# Side-chain substitutions in a minibinder against a Streptomyces DUF6299 protein

The target, a DUF6299 family protein from an unclassified Streptomyces (possibly one domain of it): MATTGPRMALAALAALGATAVFTAPANAAPYGNDIYVSSEAHIAPDGTIHLSGEYHCTAPSPSGAVQIKATIEQEDVRLSIGGGDARCDGEVHDWSAHGTLRLTPTVHAGEALAKAELQEIRFGGGLLPRSIDTVAQDARPVRVIDHR

The starting minibinder, 84 residues long: QYHSMSKKEVRKFIKKMIKYYKKKVKKTGSKKDKKRLKFLQDFLKEFEKLPDDLDDDFIFAFGFILQRNGVDFGYMYDKLMLNQ

Predicted structure:
Amino acid sequence: MATTGPRMALAALAALGATAVFTAPANAAPYGNDIYVSSEAHIAPDGTIHLSGEYHCTAPSPSGAVQIKATIEQEDVRLSIGGGDARCDGEVHDWSAHGTLRLTPTVHAGEALAKAELQEIRFGGGLLPRSIDTVAQDARPVRVIDHR
Amino acid sequence: QYHSMSKKEVRKFIKKMIKYYKKKVKKTGSKKDKKRLKFLQDFLKEFEKLPDDLDDDFIFAFGFILQRNGVDFGYMYDKLMLNQ
Repeated sequence: MATTGPRMALAALAALGATAVFTAPANAAPYGNDIYVSSEAHIAPDGTIHLSGEYHCTAPSPSGAVQIKATIEQEDVRLSIGGGDARCDGEVHDWSAHGTLRLTPTVHAGEALAKAELQEIRFGGGLLPRSIDTVAQDARPVRVIDHR
Repeated sequence: QYHSMSKKEVRKFIKKMIKYYKKKVKKTGSKKDKKRLKFLQDFLKEFEKLPDDLDDDFIFAFGFILQRNGVDFGYMYDKLMLNQ
């Protein structure tokens, strides 16, 4: 499991030319995948809901690609919105997602629950996905702010 | 952006896109549009074999699959499904 003890101790004892580099276990990916959803969601003047946040990811498997799926839930309303293709180069990027039409029922100002996922889609030679796997996610309460 | 579509709604959308690209190919003869039309026709055949209760993740990945094949989901949905 993740432990900070050896890294902290070695960093405290740094000598001339000493490497403070801690390597992950042999099978762990040093860059990982993460996505975060902002704690605020916004209803734009045109009535569309907007979600945003940050993510980073590493290159998918050779046959895969990564997309962002954002979901907001409030009372008995659940909406999923595309955040686009993920750029998996190991760097942190912003993502945003918004609806392009008014769907009923709609989200209103106040408390809601939001979730963001990085999804890897793999193809097995046909036109349909062979698999779709969530490789990172974040879910949190969000405050919906209405700008209408 | 177009989550929560039923299999029936996805079928309708694919059929409308096929009709659109048939007309566009007839007008222009574009090689790119011919490929888009063939992709949509082949995709519909495979899609019809799926069960009626599609996984939400599959529906959502549909937009990504369209993009890989040169079809902009948002543009086409707005043009064909909302403006009808």

The site on the target had two main parts. One was a surface of strands bearing Gln67, Lys69, Ser80, Gly82, Gln119 and Ile121, and the other a hydrophobic loop bearing Phe123, Leu127, Leu128 and Pro129. The binder's third helix lay against the strands, while its second helix met the loop.

All structures and outcomes here were computed, so statements about binding describe predicted interfaces that no experiment has tested. Each design added one mutation to the baseline, the best design up to that point.

## 1. Lysine in place of Phe60

Modeling suggested that, with lysine in place of Phe60, the binder lost affinity for the target. The phenylalanine, on the third helix, had rested against the target's Lys69, Ser80, Ile81 and Gly82, whereas lysine only grazed Lys69 and Gln119. The binder's Asp57 also lost its bonds to those two residues. Trading a nonpolar surface for a positive charge beside another lysine was the likely cost, and the mutation was dropped.

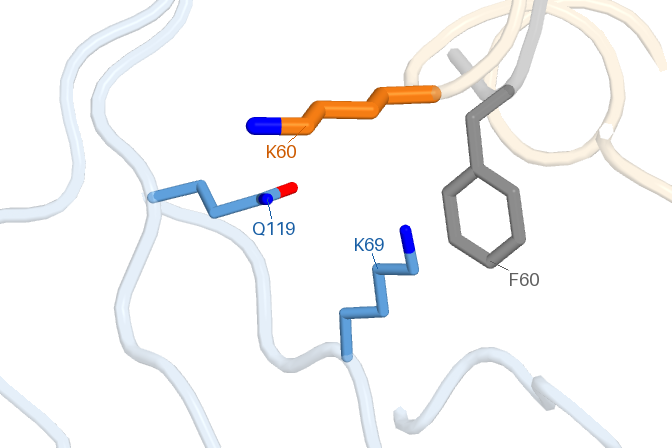
Lysine (orange) in place of Phe60 (gray, overlaid on the new pose), with the target's Lys69 and Gln119 in blue. These views use one predicted model apiece and draw its polar contacts as dashes; the text counts only contacts that most of the models share.

## 2. Alanine in place of Phe39

Within the binder's second helix, alanine in place of Phe39 decreased the predicted affinity. The ring had packed against the target's Leu127, which the methyl group scarcely reached, and the binder shifted on the target. This suggested that the larger side chain helped seat the helix against the loop. Phe39 was retained.

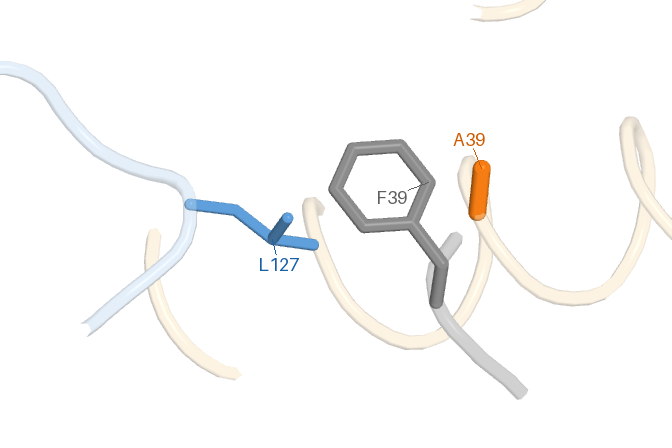
Alanine in place of Phe39, with the target's Leu127.

## 3. Serine in place of His3

For the design with serine in place of His3, the computed affinity held steady. Histidine, in the binder's N-terminal loop, had only brushed the target's Ser80, and serine was similarly peripheral to Arg78 and Ser80. A salt bridge appeared between binder Asp78 and target Arg102 without evident benefit. The baseline was unchanged.

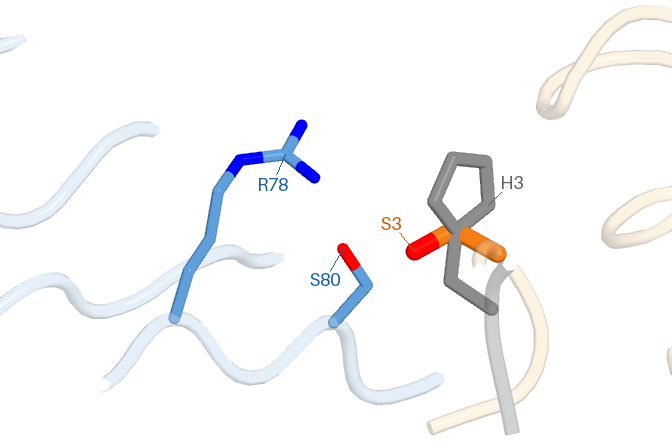
Serine in place of His3, overlaid in the new pose, with the target's Arg78 and Ser80.

## 4. Glutamine in place of Asp57

Modeled against the target, glutamine in place of Asp57 gave essentially no change in affinity. This third-helix aspartate had formed a salt bridge with the target's Lys69 and a hydrogen bond to Gln119. Glutamine lost both but stayed against the target's Ile132. New contacts, from binder Glu46 to target Gly126 and binder Asp78 to target Arg102, may have compensated, or the lost bonds may have been worth little. Asp57 was kept.

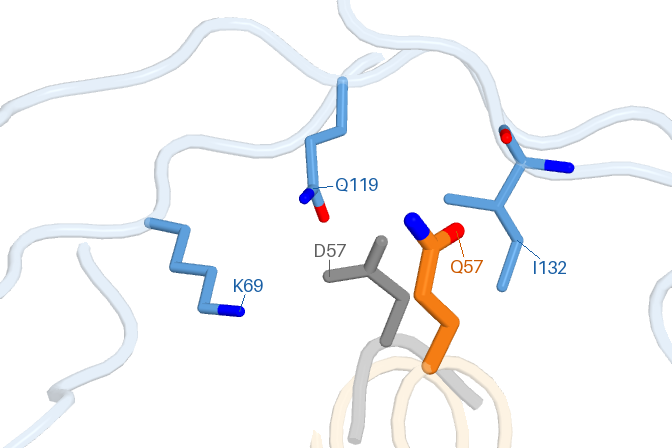
Glutamine in place of Asp57, with the target's Lys69, Gln119 and Ile132.

## 5. Tyrosine in place of Gln1

Compared with the baseline, tyrosine in place of Gln1 was predicted to preserve affinity. The terminal glutamine had formed a hydrogen bond to the backbone of the target's His98, while tyrosine made only glancing contact with Leu79. Chain ends are often mobile, which could explain why the bond was dispensable. The starting design remained the baseline.

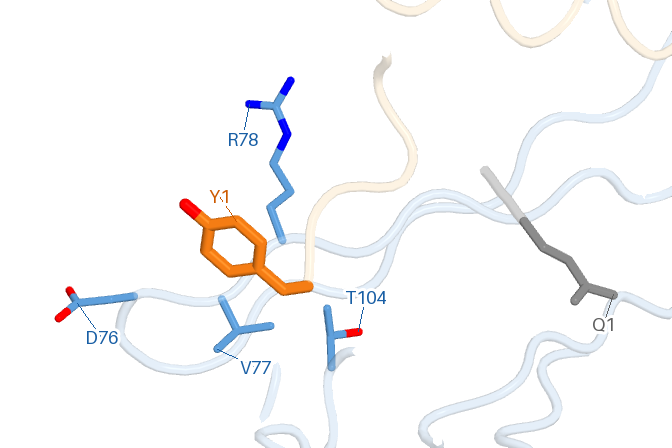
Tyrosine in place of Gln1, overlaid in the new pose, with the target's Asp76, Val77, Arg78 and Thr104.

## 6. Isoleucine in place of Phe60

The predicted affinity conferred by isoleucine in place of Phe60 far exceeded that of the baseline. Isoleucine kept the contacts with the target's Lys69, Ile81 and Gly82, and exchanged Ser80 for Gln67. Elsewhere, the binder's Glu46 gained packing against target Gly126 and a hydrogen bond to the backbone of Leu128, and the binder's Phe64 reached target Gly84.

A smaller side chain that was still nonpolar, unlike the lysine of design 1, probably let the binder settle more closely onto the site. This design became the baseline.

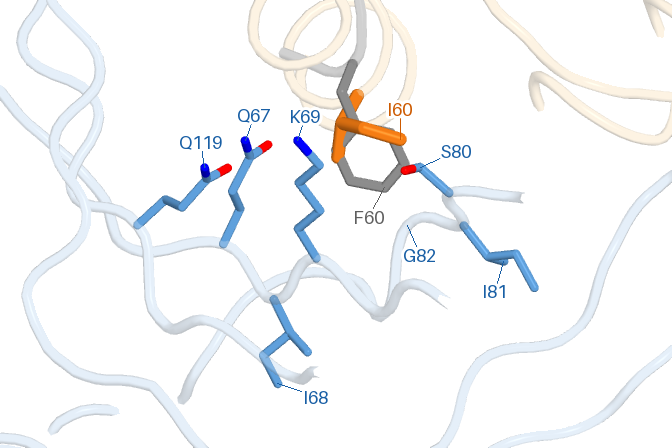
Isoleucine in place of Phe60, with target residues including Gln67, Lys69, Ser80, Ile81 and Gly82.

## 7. Valine in place of Ile60

Modeling indicated that the binder gained affinity with valine in place of Ile60. Valine still met the target's Gln67 and Lys69, but lay against Ser80 instead of Ile81 and Gly82. The binder's Asp56 also came to pack against target Ser80.

Two apparent drawbacks accompanied this: binder Arg68 lost a salt bridge with target Asp85, and binder Asp57 approached the like charge of target Glu117. The fit of a still more compact nonpolar residue presumably outweighed them. Val60 was carried forward in the new baseline.

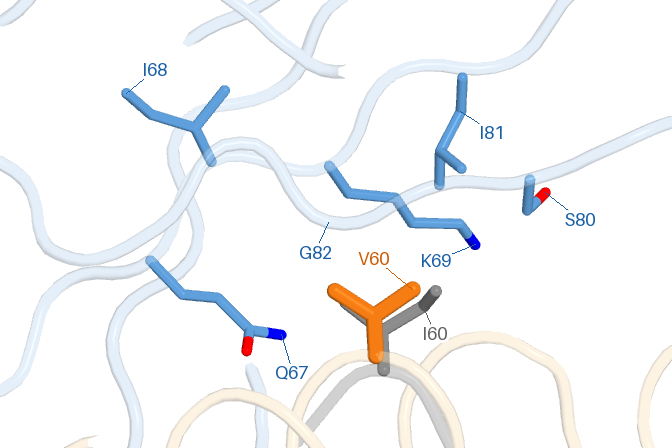
Valine in place of Ile60, with the target's Gln67, Ile68, Lys69, Ser80, Ile81 and Gly82.

## 8. Aspartate in place of Gln1

At the binder's N-terminus, aspartate in place of Gln1 did not appreciably alter the predicted affinity. A marginal contact with the target's Asp76 gave way to marginal ones with Ser80 and Thr100. Binder Asp56 and Asp78 gained salt bridges with target Lys69 and Arg102, respectively. Meanwhile, target Arg78 lost its contact with binder Tyr2, and target Gln67 lost those with binder Val60 and the Ala61 backbone. These changes may have offset one another, and the baseline stood.

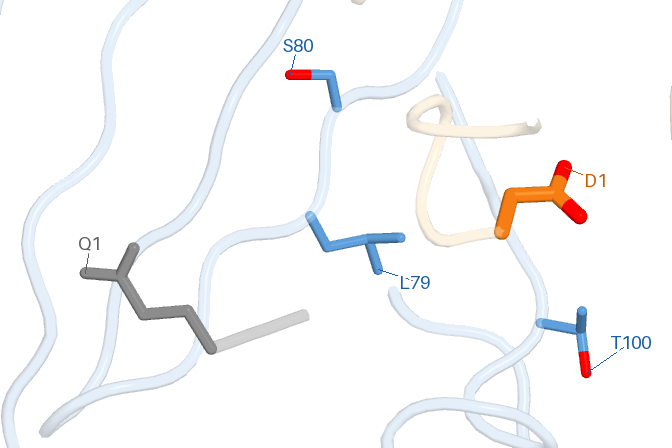
Aspartate in place of Gln1, overlaid in the new pose, with the target's Leu79, Ser80 and Thr100.

## 9. Aspartate in place of Ser4

With aspartate in place of Ser4, the modeled affinity stayed level. Neither residue made a lasting contact with the target from this loop position. Binder Asp56 gained a salt bridge with target Lys69, and binder Tyr2 left target Arg78, to no net effect. The mutation was not adopted.

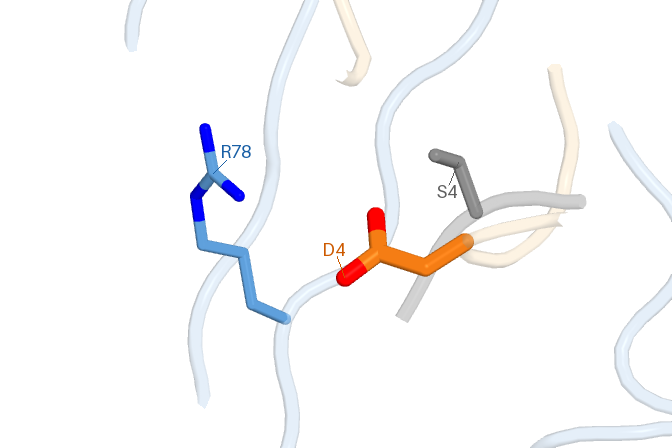
Aspartate in place of Ser4, with the target's Arg78.

## 10. Isoleucine in place of Tyr2

Assessed against the target, isoleucine in place of Tyr2 brought no real change in predicted affinity. The tyrosine had lain against the target's Arg78, whereas isoleucine merely skimmed Leu79, and binder Val60 lost contact with target Gln67. Like its neighbors in the N-terminal loop, Tyr2 seemed to contribute little. The baseline was retained.

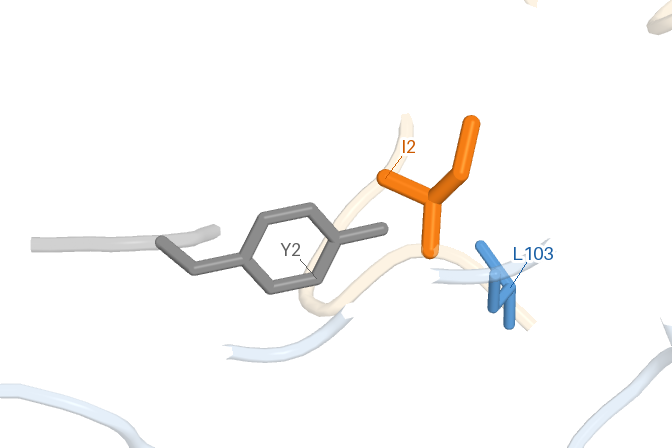
Isoleucine in place of Tyr2, overlaid in the new pose, with the target's Leu103.

## 11. Isoleucine in place of Phe43

Relative to the baseline, isoleucine in place of Phe43 was expected to maintain affinity. From the second helix, both side chains packed against the target's Leu127 and Leu128, suggesting that these leucines did not require an aromatic partner. The binder's Tyr2, Asp56 and Val60 lost some packing without apparent penalty. Phe43 stayed.

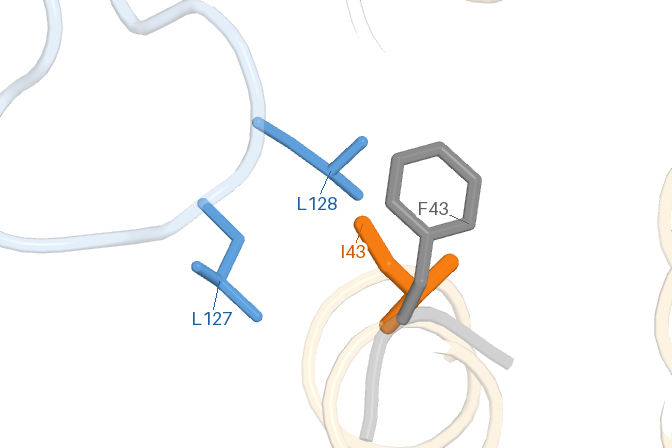
Isoleucine in place of Phe43, with the target's Leu127 and Leu128.

## 12. Valine in place of Leu82

The computed affinity with valine in place of Leu82 roughly equaled that of the baseline. The leucine, on the fourth helix, had contacted the target's Leu101 and Arg102, while the shorter valine hardly reached Arg102. This packing therefore appeared to be of minor importance. The mutation was not carried forward.

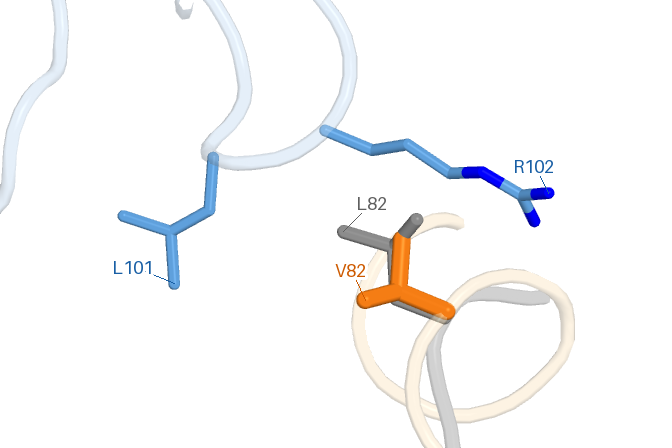
Valine in place of Leu82, with the target's Leu101 and Arg102.

## 13. Arginine in place of Asp57

Modeling suggested that the binder lost affinity with arginine in place of Asp57. Arginine stayed against the target's Ile132 and hydrogen-bonded to its backbone, but gave up the bonds to Lys69 and Gln119. New contacts with the target's Arg102 and Leu103 did not make up the difference.

Glutamine had lost the same bonds harmlessly, although on an earlier baseline. The likelier cause was therefore arginine's bulk, or its positive charge near target Lys69. Asp57 was retained.

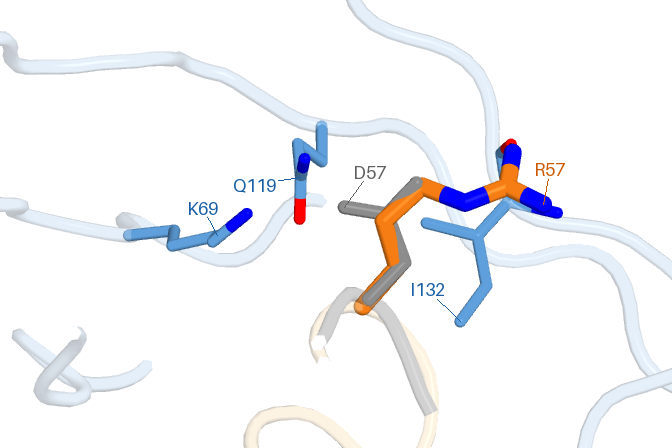
Arginine in place of Asp57, with the target's Lys69, Gln119 and Ile132.

## 14. Proline in place of Asp56

Within the binder's third helix, proline in place of Asp56 sharply decreased the predicted affinity. Aspartate had packed against the target's Ser80 and hydrogen-bonded to it, while proline held no consistent contact. Binder Val60 and Ala61 also lost their contacts with target Gln67. Proline lacks an amide hydrogen and restricts the backbone, so it may have disturbed the helix as well as removing a polar contact. The mutation was discarded.

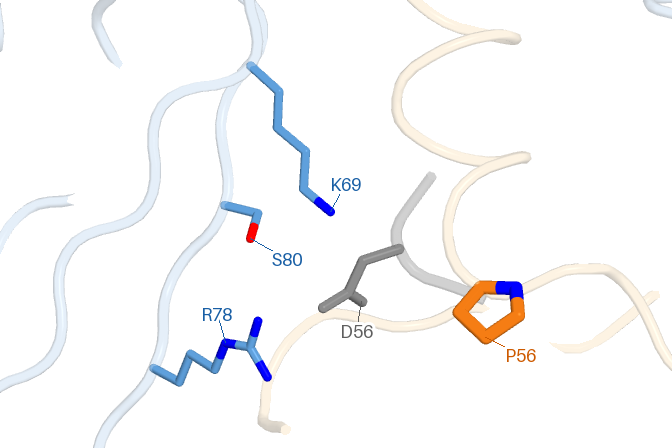
Proline in place of Asp56, with the target's Lys69, Arg78 and Ser80.

## 15. Tyrosine in place of Asp57

For the design with tyrosine in place of Asp57, the predicted affinity declined steeply. The binder could not be placed reliably on the target, so no new contacts could be compared with those of aspartate. A bulky ring may have been hard to accommodate among the target's Lys69, Gln119 and Ile132, but this remained conjecture. The baseline was unchanged.

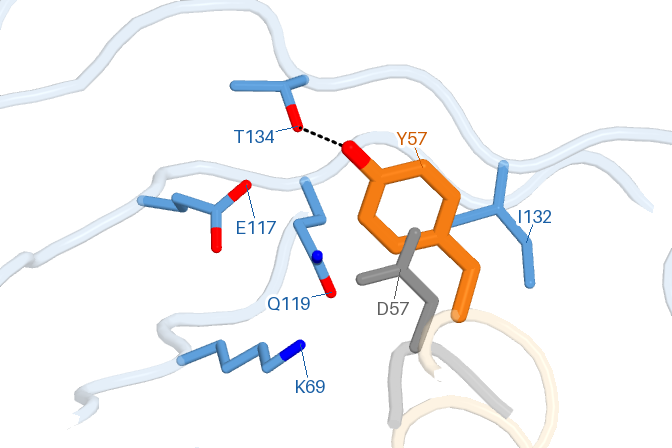
Tyrosine in place of Asp57, with the target's Lys69, Glu117, Gln119, Ile132 and Thr134.

## 16. Tyrosine in place of Phe43

Modeled against the target, tyrosine in place of Phe43 left affinity about the same. It packed against the target's Leu127 and Leu128 as phenylalanine and isoleucine had, so the added hydroxyl seemed to be tolerated. New contacts from binder His3 to target Leu79 and binder Asp56 to target Lys69 brought no net advantage, and Phe43 was kept.

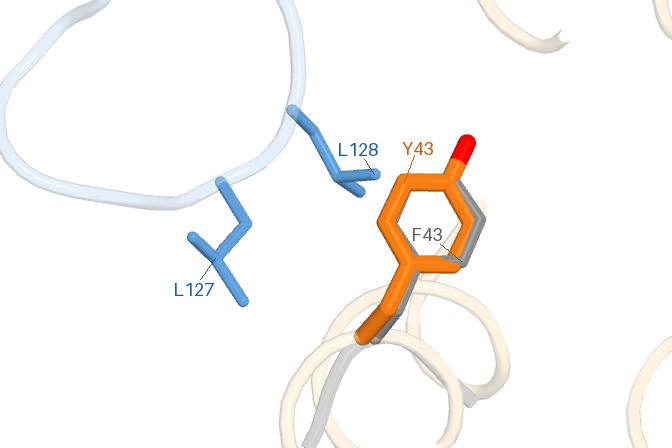
Tyrosine in place of Phe43, with the target's Leu127 and Leu128.

## 17. Glycine in place of Ala61

Compared with the baseline, glycine in place of Ala61 was predicted to reduce affinity greatly. The alanine backbone had hydrogen-bonded to the target's Gln67, whereas glycine made only faint contact with Gln67 and Ile121. Binder Val60 also parted from target Gln67.

Design 8 had lost both Gln67 contacts without penalty, so they alone did not explain the result. Glycine's flexibility may have destabilized the third helix, or the missing methyl group may have left a gap. Ala61 was retained.

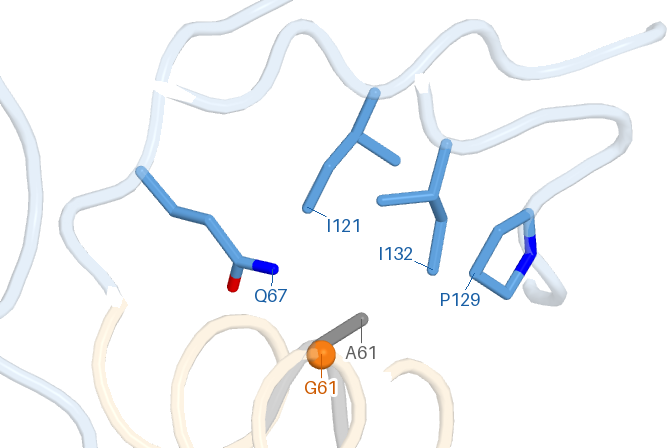
Glycine in place of Ala61, with the target's Gln67, Ile121, Pro129 and Ile132.

## The resulting binder and the preferences of the site

Design 7, with valine in place of Phe60 as its only difference from the start, was the best overall. Its interface was modeled with confidence, and it was predicted to bind far better than the starting design.

Its sequence: QYHSMSKKEVRKFIKKMIKYYKKKVKKTGSKKDKKRLKFLQDFLKEFEKLPDDLDDDFIVAFGFILQRNGVDFGYMYDKLMLNQ

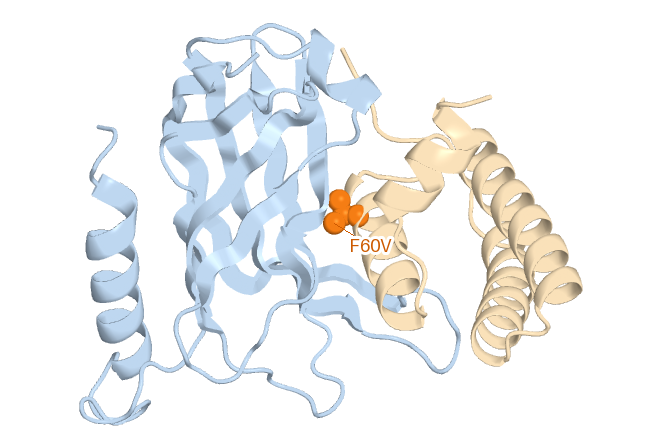
The final complex, with the target in pale blue, the binder in pale orange and the valine in place of Phe60 as orange spheres.

Against the target's strands, the predictions favored a third helix with a compact, branched, nonpolar residue at binder position 60: valine ahead of isoleucine, and both well ahead of phenylalanine. Around it they favored keeping Asp56 and Ala61, with a polar residue of modest size at position 57. Against the target's hydrophobic loop, they favored a large side chain at binder position 39 and accepted phenylalanine, isoleucine or tyrosine at position 43. The binder's Glu46, Leu50, Phe64, Ile65 and Tyr77 also lined the interface but were never varied, while the mutations at binder positions 1 to 4 and 82 made little difference.

The substitutions to avoid in the binder, according to the predictions, were lysine at 60, arginine or tyrosine at 57, alanine at 39, and the helix-weakening residues proline at 56 and glycine at 61.